# A nanobody at the surface of a RelE/ParE family toxin

The target, a RelE/ParE family toxin from a type II toxin-antitoxin system: MAWHVELIPDAEAELLSLPPDMCARFLHIAEMLAEFGPQRVGMPHVRPLEGKLWEIRMTGWDGIARAIYVTRTGQRLVVLHVFVKKTQKTPRRAIETAVARMKED

The starting nanobody: QVQLQESGGGLVQPGGSLRLSCAASGFTFSSSNMYWVRQAPEKGLEWVSTISASGGGKYYKDSVKGRFTVSRDNAKNTLYLQMNSLKPEDAAQYYCAAFSIVNGRLSGYRGQGTQVTVSS

Predicted complex (target, then binder):
């Protein structure tokens, strides 16, 4: 069963601003998610955050990046926020940004 | 219909050179960042190189910097990877890749690949 990976406009802009190696890692993981679904892909590529939020985990040569998503009806994976970070911890502000965007989606 | 077709792989001795090509159709090539990725047996897909849509931004995995050069010809809808000083660890199936986002929906594209074999 095929999944559809979607990005809201703000997340699309954020993806296009990523370092190239992290953007390439996102695209590879998104291809797996579209083909196999988030349950079958699993760790280390995706993990739950809180509530309905999940994250895609991209680690590149230049650092760490994350994409926060929710699943929606119709096998849609909707990316809400894409960002780089300096540590392995997902910042509270990133989670708050994704929550706000989820309510608008 | 998006199509990506890699070519130019083959058997080469260590220290040798190959030039890979990727013919693209079915999307606006000149507006797309393009990627080279590779896969060796029993290994995951590995990013090799990225080139921006204009060709002005060129990026490489550290282990290939100085040996590989990515380029593009937007008039011919063709992506290239010049591979010099090849090593046994470079042996893999090489793919060109792209993506598009249309009305928020991501579509990824990858060709069938071309095999690079480096003799020991």
């Amino acid at each position: 069963m095929a999944w559809h990976v979607e990005l809201i406009p703000d997340a699309e802009a954020e993806l296009l601003s990523l370092p190239p190696d992290m953007c390439a890692r996102f695209l590879h993981i998104a291809e797996m998610l579209a083909e196999f679904g988030p349950q079958r892909v699993g760790m280390p590529h995706v993990r739950p955050l809180e509530g309905k939020l999940w994250e895609i985990r991209m680690t590149g040569w230049d650092g760490i990046a994350r994409a926060i998503y929710v699943t929606r009806t119709g096998q849609r994976l909707v990316v809400l926020h894409v960002f780089v970070k300096k540590t392995q911890k997902t910042p509270r502000r990133a989670i708050e940004t994704a929550v706000a965007r989820m309510k608008e989606d | 219909q998006v199509q990506l077709q890699e070519s130019g792989g083959g058997l080469v001795q260590p220290g040798g050179s190959l030039r890979l090509s990727c013919a693209a159709s079915g999307f606006t090539f000149s507006s797309s960042n393009m990627y080279w990725v590779r896969q060796a047996p029993e290994k995951g897909l590995e990013w090799v190189s990225t080139i921006s849509a204009s060709g002005g931004g060129k990026y490489y995995k550290d282990s290939v910097k100085g040996r590989f050069t990515v380029s593009r010809d937007n008039a011919k809808n063709t992506l290239y990877l010049q591979m010099n000083s090849l090593k046994p660890e470079d042996a893999a199936q090489y793919y060109c890749a792209a993506f598009s986002i249309v009305n928020g929906r991501l579509s990824g594209y990858r060709g069938q690949g071309t095999q690079v074999t480096v003799s020991s």

The site joins a target strand, His4 to Leu7, to a helical surface between Glu12 and Glu31. The nanobody's CDR3 loop forms backbone hydrogen bonds with the strand and shares the helical surface with CDR1, CDR2 and framework residues. Numbering is sequential along each chain.

All structures and binding changes here are computed, with no laboratory measurement. Each mutant carries replacements in the nanobody and is compared with the reference, the best design so far.

## CDR1 and CDR3

Do Y35I and F99Y tighten the predicted hold? In CDR1, Tyr35 touches target Ala24 and Leu27; in CDR3, Phe99 meets target Leu16, Cys23 and Leu27.

No, it is about as firm, so the reference stays. Ile35 keeps only target Ala24, and Tyr99 only target Leu27. A hydrophobic side chain and an aromatic ring may preserve enough of the original fit.

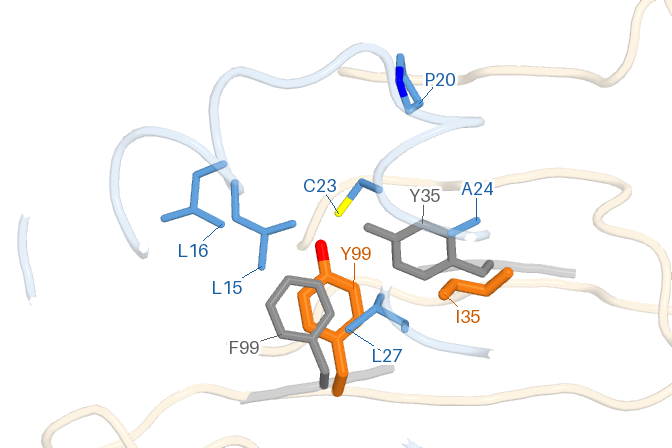
Y35I and F99Y, with old side chains gray and new ones orange, near blue target residues including Leu16, Cys23, Ala24 and Leu27. The close-ups each come from a single predicted structure, whose polar contacts are dashed; a bond that most other predictions lack is treated as absent in the text.

Is I101M, which replaces a CDR3 isoleucine resting against target Leu7 and Glu12, predicted to make a better binder?

No, it is predicted to be far worse. The mutant cannot be placed reliably on the target. Methionine is also hydrophobic, so isoleucine's compact, branched shape may be what matters.

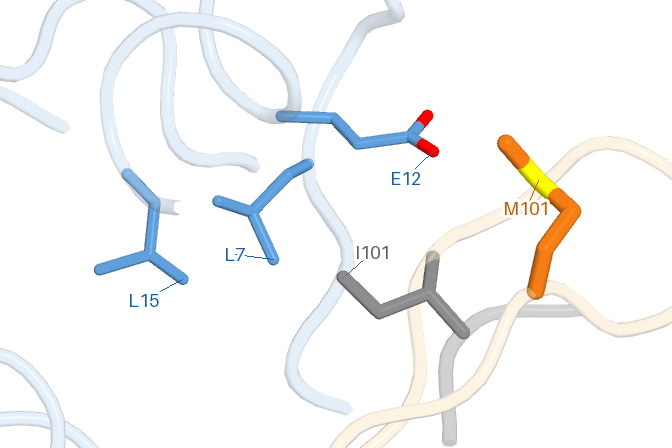
I101M beside target Leu7, Glu12 and Leu15.

Is it true that N33W in CDR1 and S100N in CDR3 leave predicted binding unaffected? Neither original residue consistently touches the target.

No, predicted binding rises, and this mutant becomes the reference. Neither new residue makes a lasting target contact here, so the gain is unexplained and cannot be assigned to either alone.

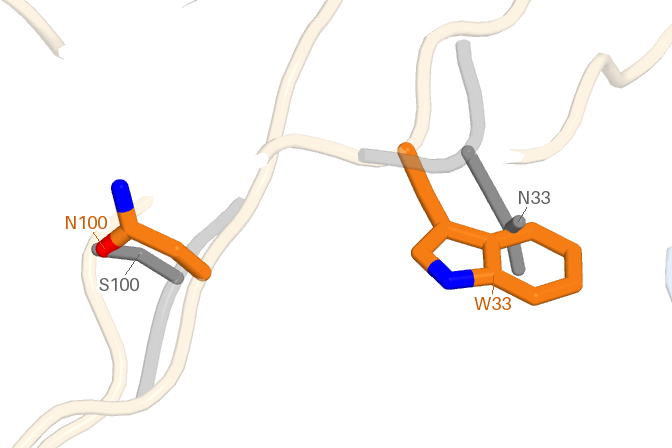
N33W and S100N, with no target residue near enough to draw.

Does G104D leave the target more firmly bound? This CDR3 glycine shares a backbone hydrogen bond with target Leu7.

No, the predicted hold is far weaker, and no dependable arrangement emerges. Glycine may permit a backbone shape or close approach to the strand that a larger residue hinders.

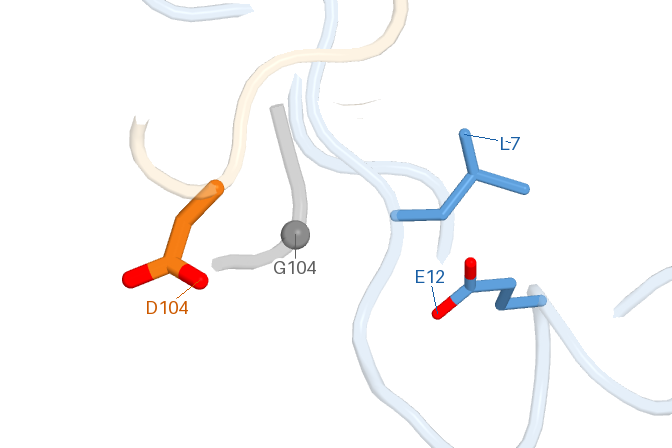
G104D near target Leu7 and Glu12.

Is G108S, at a CDR3 glycine with no regular target contact, predicted to give the better binder?

Yes, by a large margin, and it joins the reference. Ser108 only grazes target Leu27, which hardly explains so much gain. Serine may steady the loop by limiting backbone freedom.

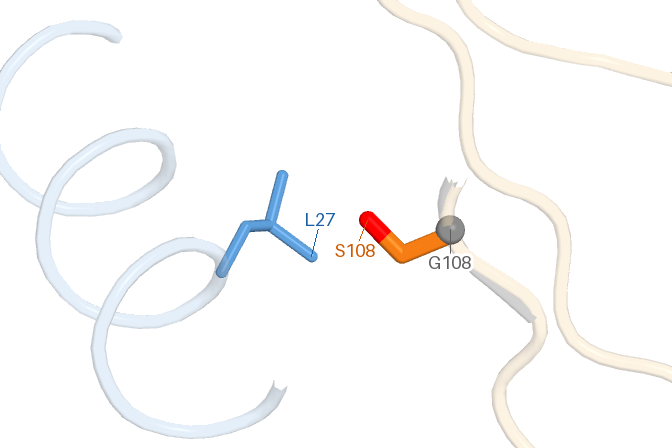
G108S next to target Leu27.

Is binding unaffected by I101Y with R105K? The binder's Ile101 touches target Leu7 and Glu12, while its Arg105 lies against target His4 and forms a salt bridge with target Glu6.

No, predicted binding drops sharply, and the mutant's placement is uncertain. Lysine keeps the positive charge, making the bulky tyrosine the likelier cause, though the pair does not separate them.

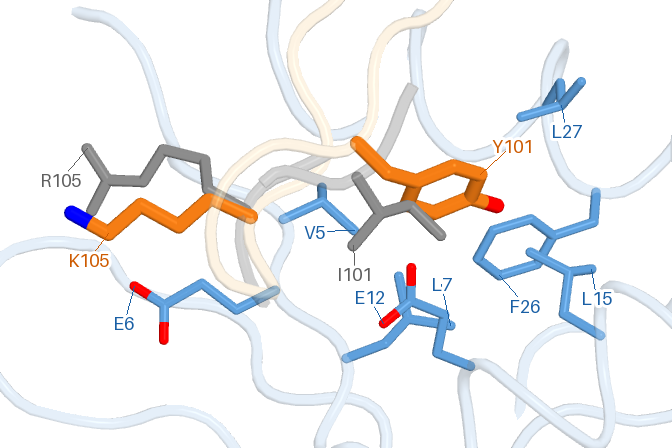
I101Y and R105K with target residues including Val5, Glu6, Leu7 and Glu12.

## CDR2 and CDR3

Are Y59N and F99L predicted to improve the binder? Tyr59 in CDR2 leans on target Pro20, and the binder's Phe99 spans target Leu16, Cys23 and Leu27.

No, the prediction is far worse, with no trustworthy complex to inspect. Removing both aromatic rings probably leaves less nonpolar surface against the helices.

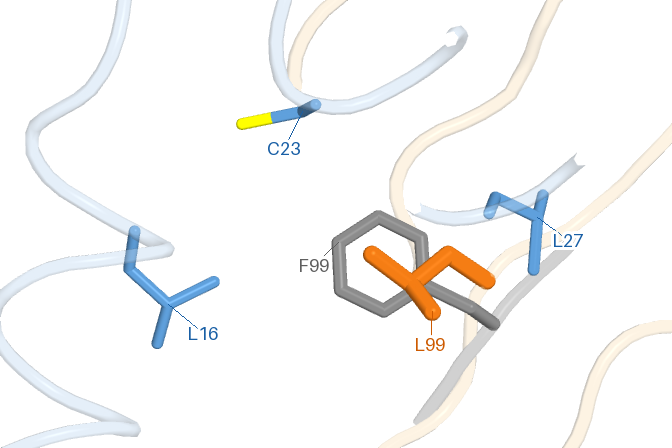
The F99L replacement near target Leu16, Cys23 and Leu27.

Would V102Y strengthen the grip? The original CDR3 valine makes no consistent contact with the target.

No, the modelled grip is about as firm, and valine stays. Tyr102 finds no lasting partner either, which may be why its extra bulk is tolerated.

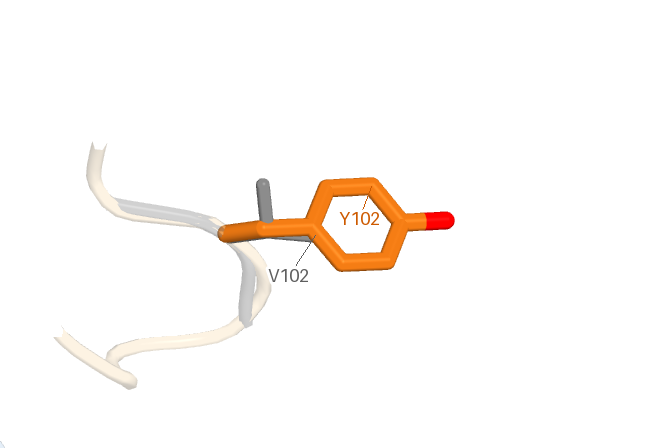
V102Y, with no target residue within drawing range.

Do I101L and G104Y leave binding as it is? In the reference, Ile101 meets target Leu7 and Glu12, and Gly104 hydrogen-bonds to the backbone of target Leu7.

No, computed binding falls steeply, and the new contacts cannot be read with confidence. Both positions have already proved sensitive alone, so altered branching, loss of glycine or both could be responsible.

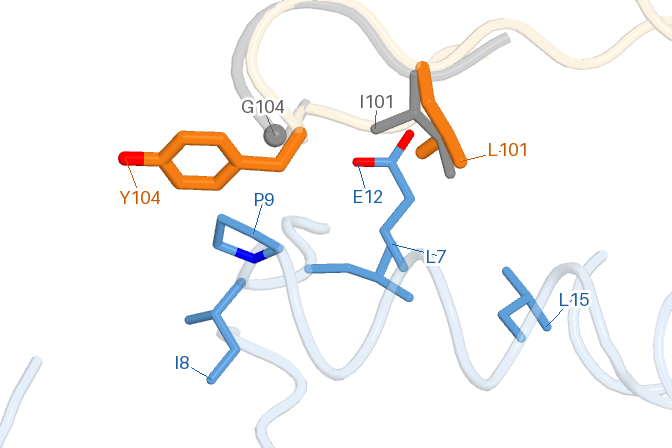
I101L and G104Y near target Leu7, Ile8, Pro9, Glu12 and Leu15.

Is the A53P mutant expected to bind better? Ala53 sits in CDR2 without a persistent target contact.

Yes, it is predicted better and becomes the reference. Pro53 has no such contact either, so the interface offers no direct explanation. Proline might stiffen CDR2 in a useful shape.

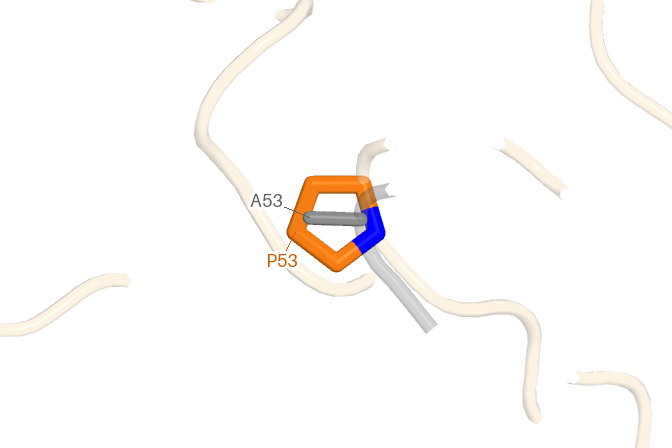
A53P, with the target too distant to be drawn.

## The surface around target Leu27

Is binding indifferent to F99A with L106F? The binder's Phe99 covers target Leu16, Cys23 and Leu27. Its Leu106, also in CDR3, touches target Val5 and Leu27 and hydrogen-bonds to that valine's backbone.

No, predicted binding drops greatly. Ala99 loses its contacts, while Phe106 keeps those of leucine and adds target Ala30, Glu31 and Ala34. The nanobody shifts: its Trp33 reaches target Cys23, Ala24 and Leu27, but framework Leu45 leaves target His28, and framework Trp47 leaves target Pro20 and Asp21. A gap at 99 and extra bulk at 106 may together unseat it.

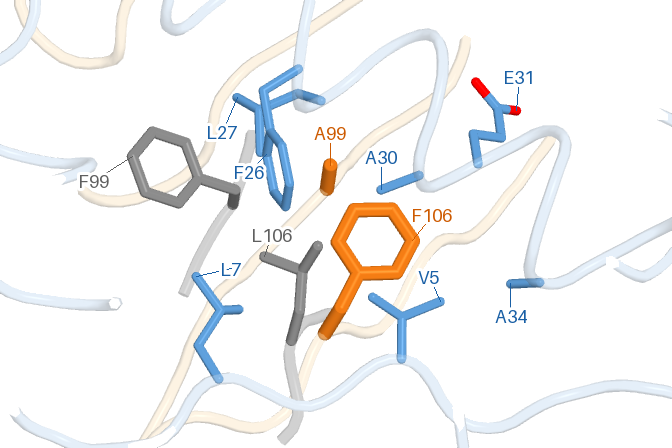
F99A and L106F with target residues including Val5, Leu27, Ala30, Glu31 and Ala34.

Is the target held more firmly after Y35E, which replaces the CDR1 ring lying on target Ala24 and Leu27?

No, far less firmly in the prediction. Glu35 sits near target Glu31, and the nanobody again shifts, gaining the same Trp33 contacts and losing the same framework ones. Since isoleucine is tolerated here alongside F99Y, charge repulsion and lost hydrophobic character are likelier causes than the missing ring.

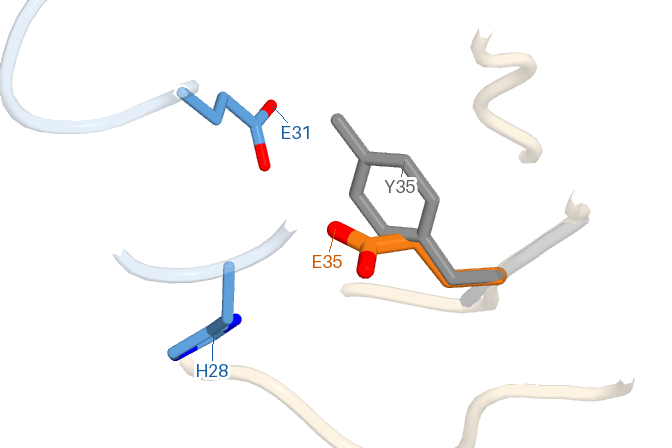
Y35E near target His28 and Glu31, with the old binder overlaid on the new pose.

Do F99R and L106W make a better predicted binder? The binder's Phe99 and Leu106 both touch target Leu27; the former also meets target Leu16 and Cys23, the latter target Val5.

No, it is predicted far worse, and its position on the target is unresolved. A charge in a nonpolar patch and an oversized ring beside the strand could each spoil the fit.

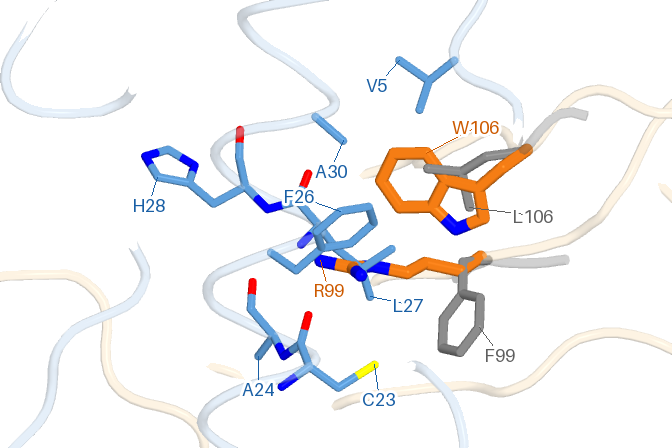
F99R and L106W overlaid on the reference pose, near target residues including Val5, Cys23, Phe26 and Leu27.

## CDR2 at the edge, CDR3 between strand and helices

Is it true that S52L, at a CDR2 serine lacking any stable target contact, leaves binding unaffected?

Yes, predicted binding is essentially unchanged, and the reference stands. Leu52 does not engage the target either, so its added hydrophobic surface probably goes unused.

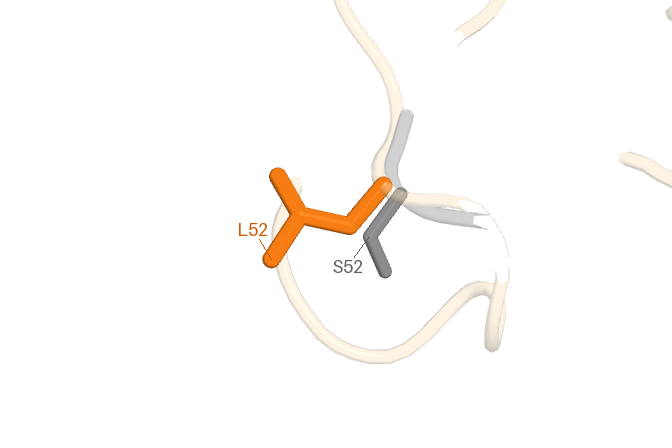
S52L, with no target residue close enough to show.

Does L106I give a firmer hold? The binder's Leu106 rests on target Val5 and Leu27 and pairs with the valine's backbone.

No, the predicted hold is weaker. Ile106 keeps the hydrogen bond, but its side chain trades target Val5 and Leu27 for Leu7 and Phe26. The binder's Arg105 also gains packing against target Glu6. Branching nearer the backbone seems to give a less suitable fit.

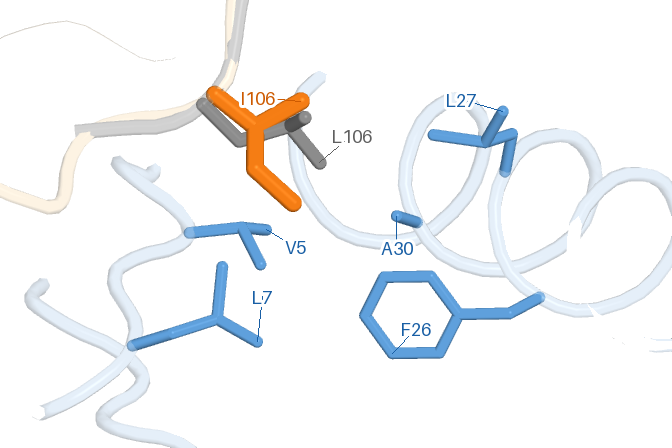
L106I among target Val5, Leu7, Phe26, Leu27 and Ala30.

Is F99L alone predicted to bind better? It replaces the ring against target Leu16, Cys23 and Leu27.

No, it is predicted far worse. Leu99 retains only target Leu27, although the binder's Arg105 gains packing with target Glu6, and its Leu106 with target Leu7 and Phe26. Tyr99 loses the same contacts yet is tolerated alongside Y35I, suggesting that a broad aromatic ring matters more than those particular contacts.

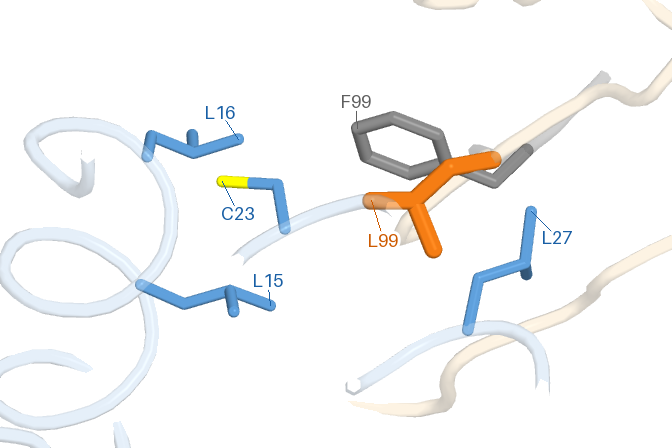
F99L beside target Leu15, Leu16, Cys23 and Leu27.

Would I101E and S108W leave binding unchanged? The binder's Ile101 touches target Leu7 and Glu12, and its Ser108 brushes target Leu27.

No, predicted binding falls a long way, with no reliable placement. Glu101 might repel target Glu12 and Trp108 might crowd the interface, but neither effect is isolated.

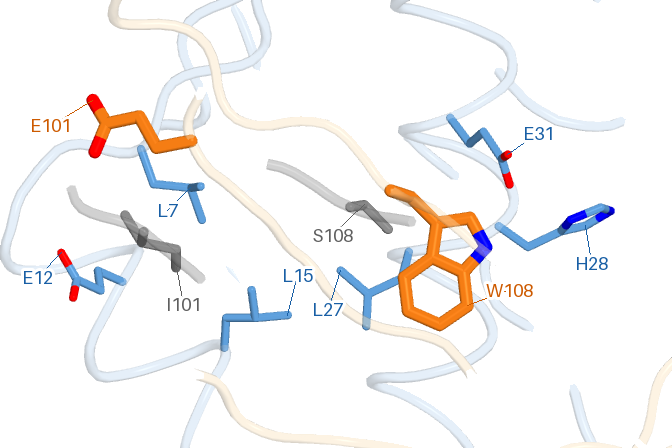
I101E and S108W overlaid on the reference pose, near target residues including Leu7, Glu12, Leu27 and His28.

Does Y59F, which removes the hydroxyl from the CDR2 ring touching target Pro20, tighten the hold?

No, the computed hold is about the same, so tyrosine stays. Phe59 still rests on target Pro20, suggesting that the ring supplies this contact without help from the hydroxyl.

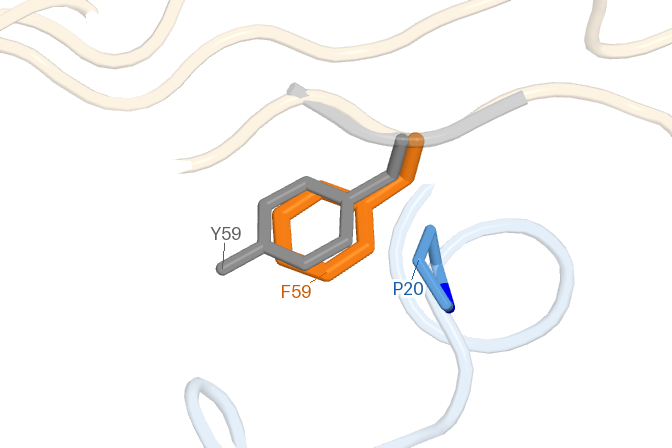
Y59F against target Pro20.

## The whole interface

The best design carries N33W, A53P, S100N and G108S. It is predicted to bind far better than the start, with a confidently modelled interface in which its Trp33 now touches target Leu16.

Its sequence: QVQLQESGGGLVQPGGSLRLSCAASGFTFSSSWMYWVRQAPEKGLEWVSTISPSGGGKYYKDSVKGRFTVSRDNAKNTLYLQMNSLKPEDAAQYYCAAFNIVNGRLSSYRGQGTQVTVSS

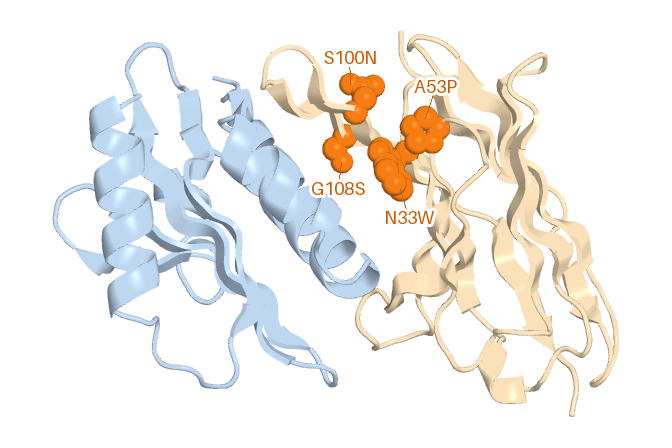
The final complex, with the target pale blue, the binder pale orange and side chains that differ from the start as orange spheres.

What does this target want from a binder?

Along the strand, the predictions favor a closely fitted CDR3: isoleucine at 101, glycine at 104 and leucine at 106, the last two pairing with the backbones of target Leu7 and Val5. The binder's Arg105 supplies a positive charge opposite target Glu6.

On the helices, they favor an aromatic ring at binder position 99, an uncharged, largely hydrophobic side chain at 35, and probably a ring at 59. Framework Leu45 and Trp47 add packing, and framework Arg110 bonds with target His28 and Glu31, though no mutant tests these three.

The predictions argue against shrinking position 99, placing a negative charge at 35 or reshaping 101, 104 and 106, where even similar side chains can be costly. They favor keeping that core and exploring around it, since every retained replacement lies at a position that starts without a steady hold on the target.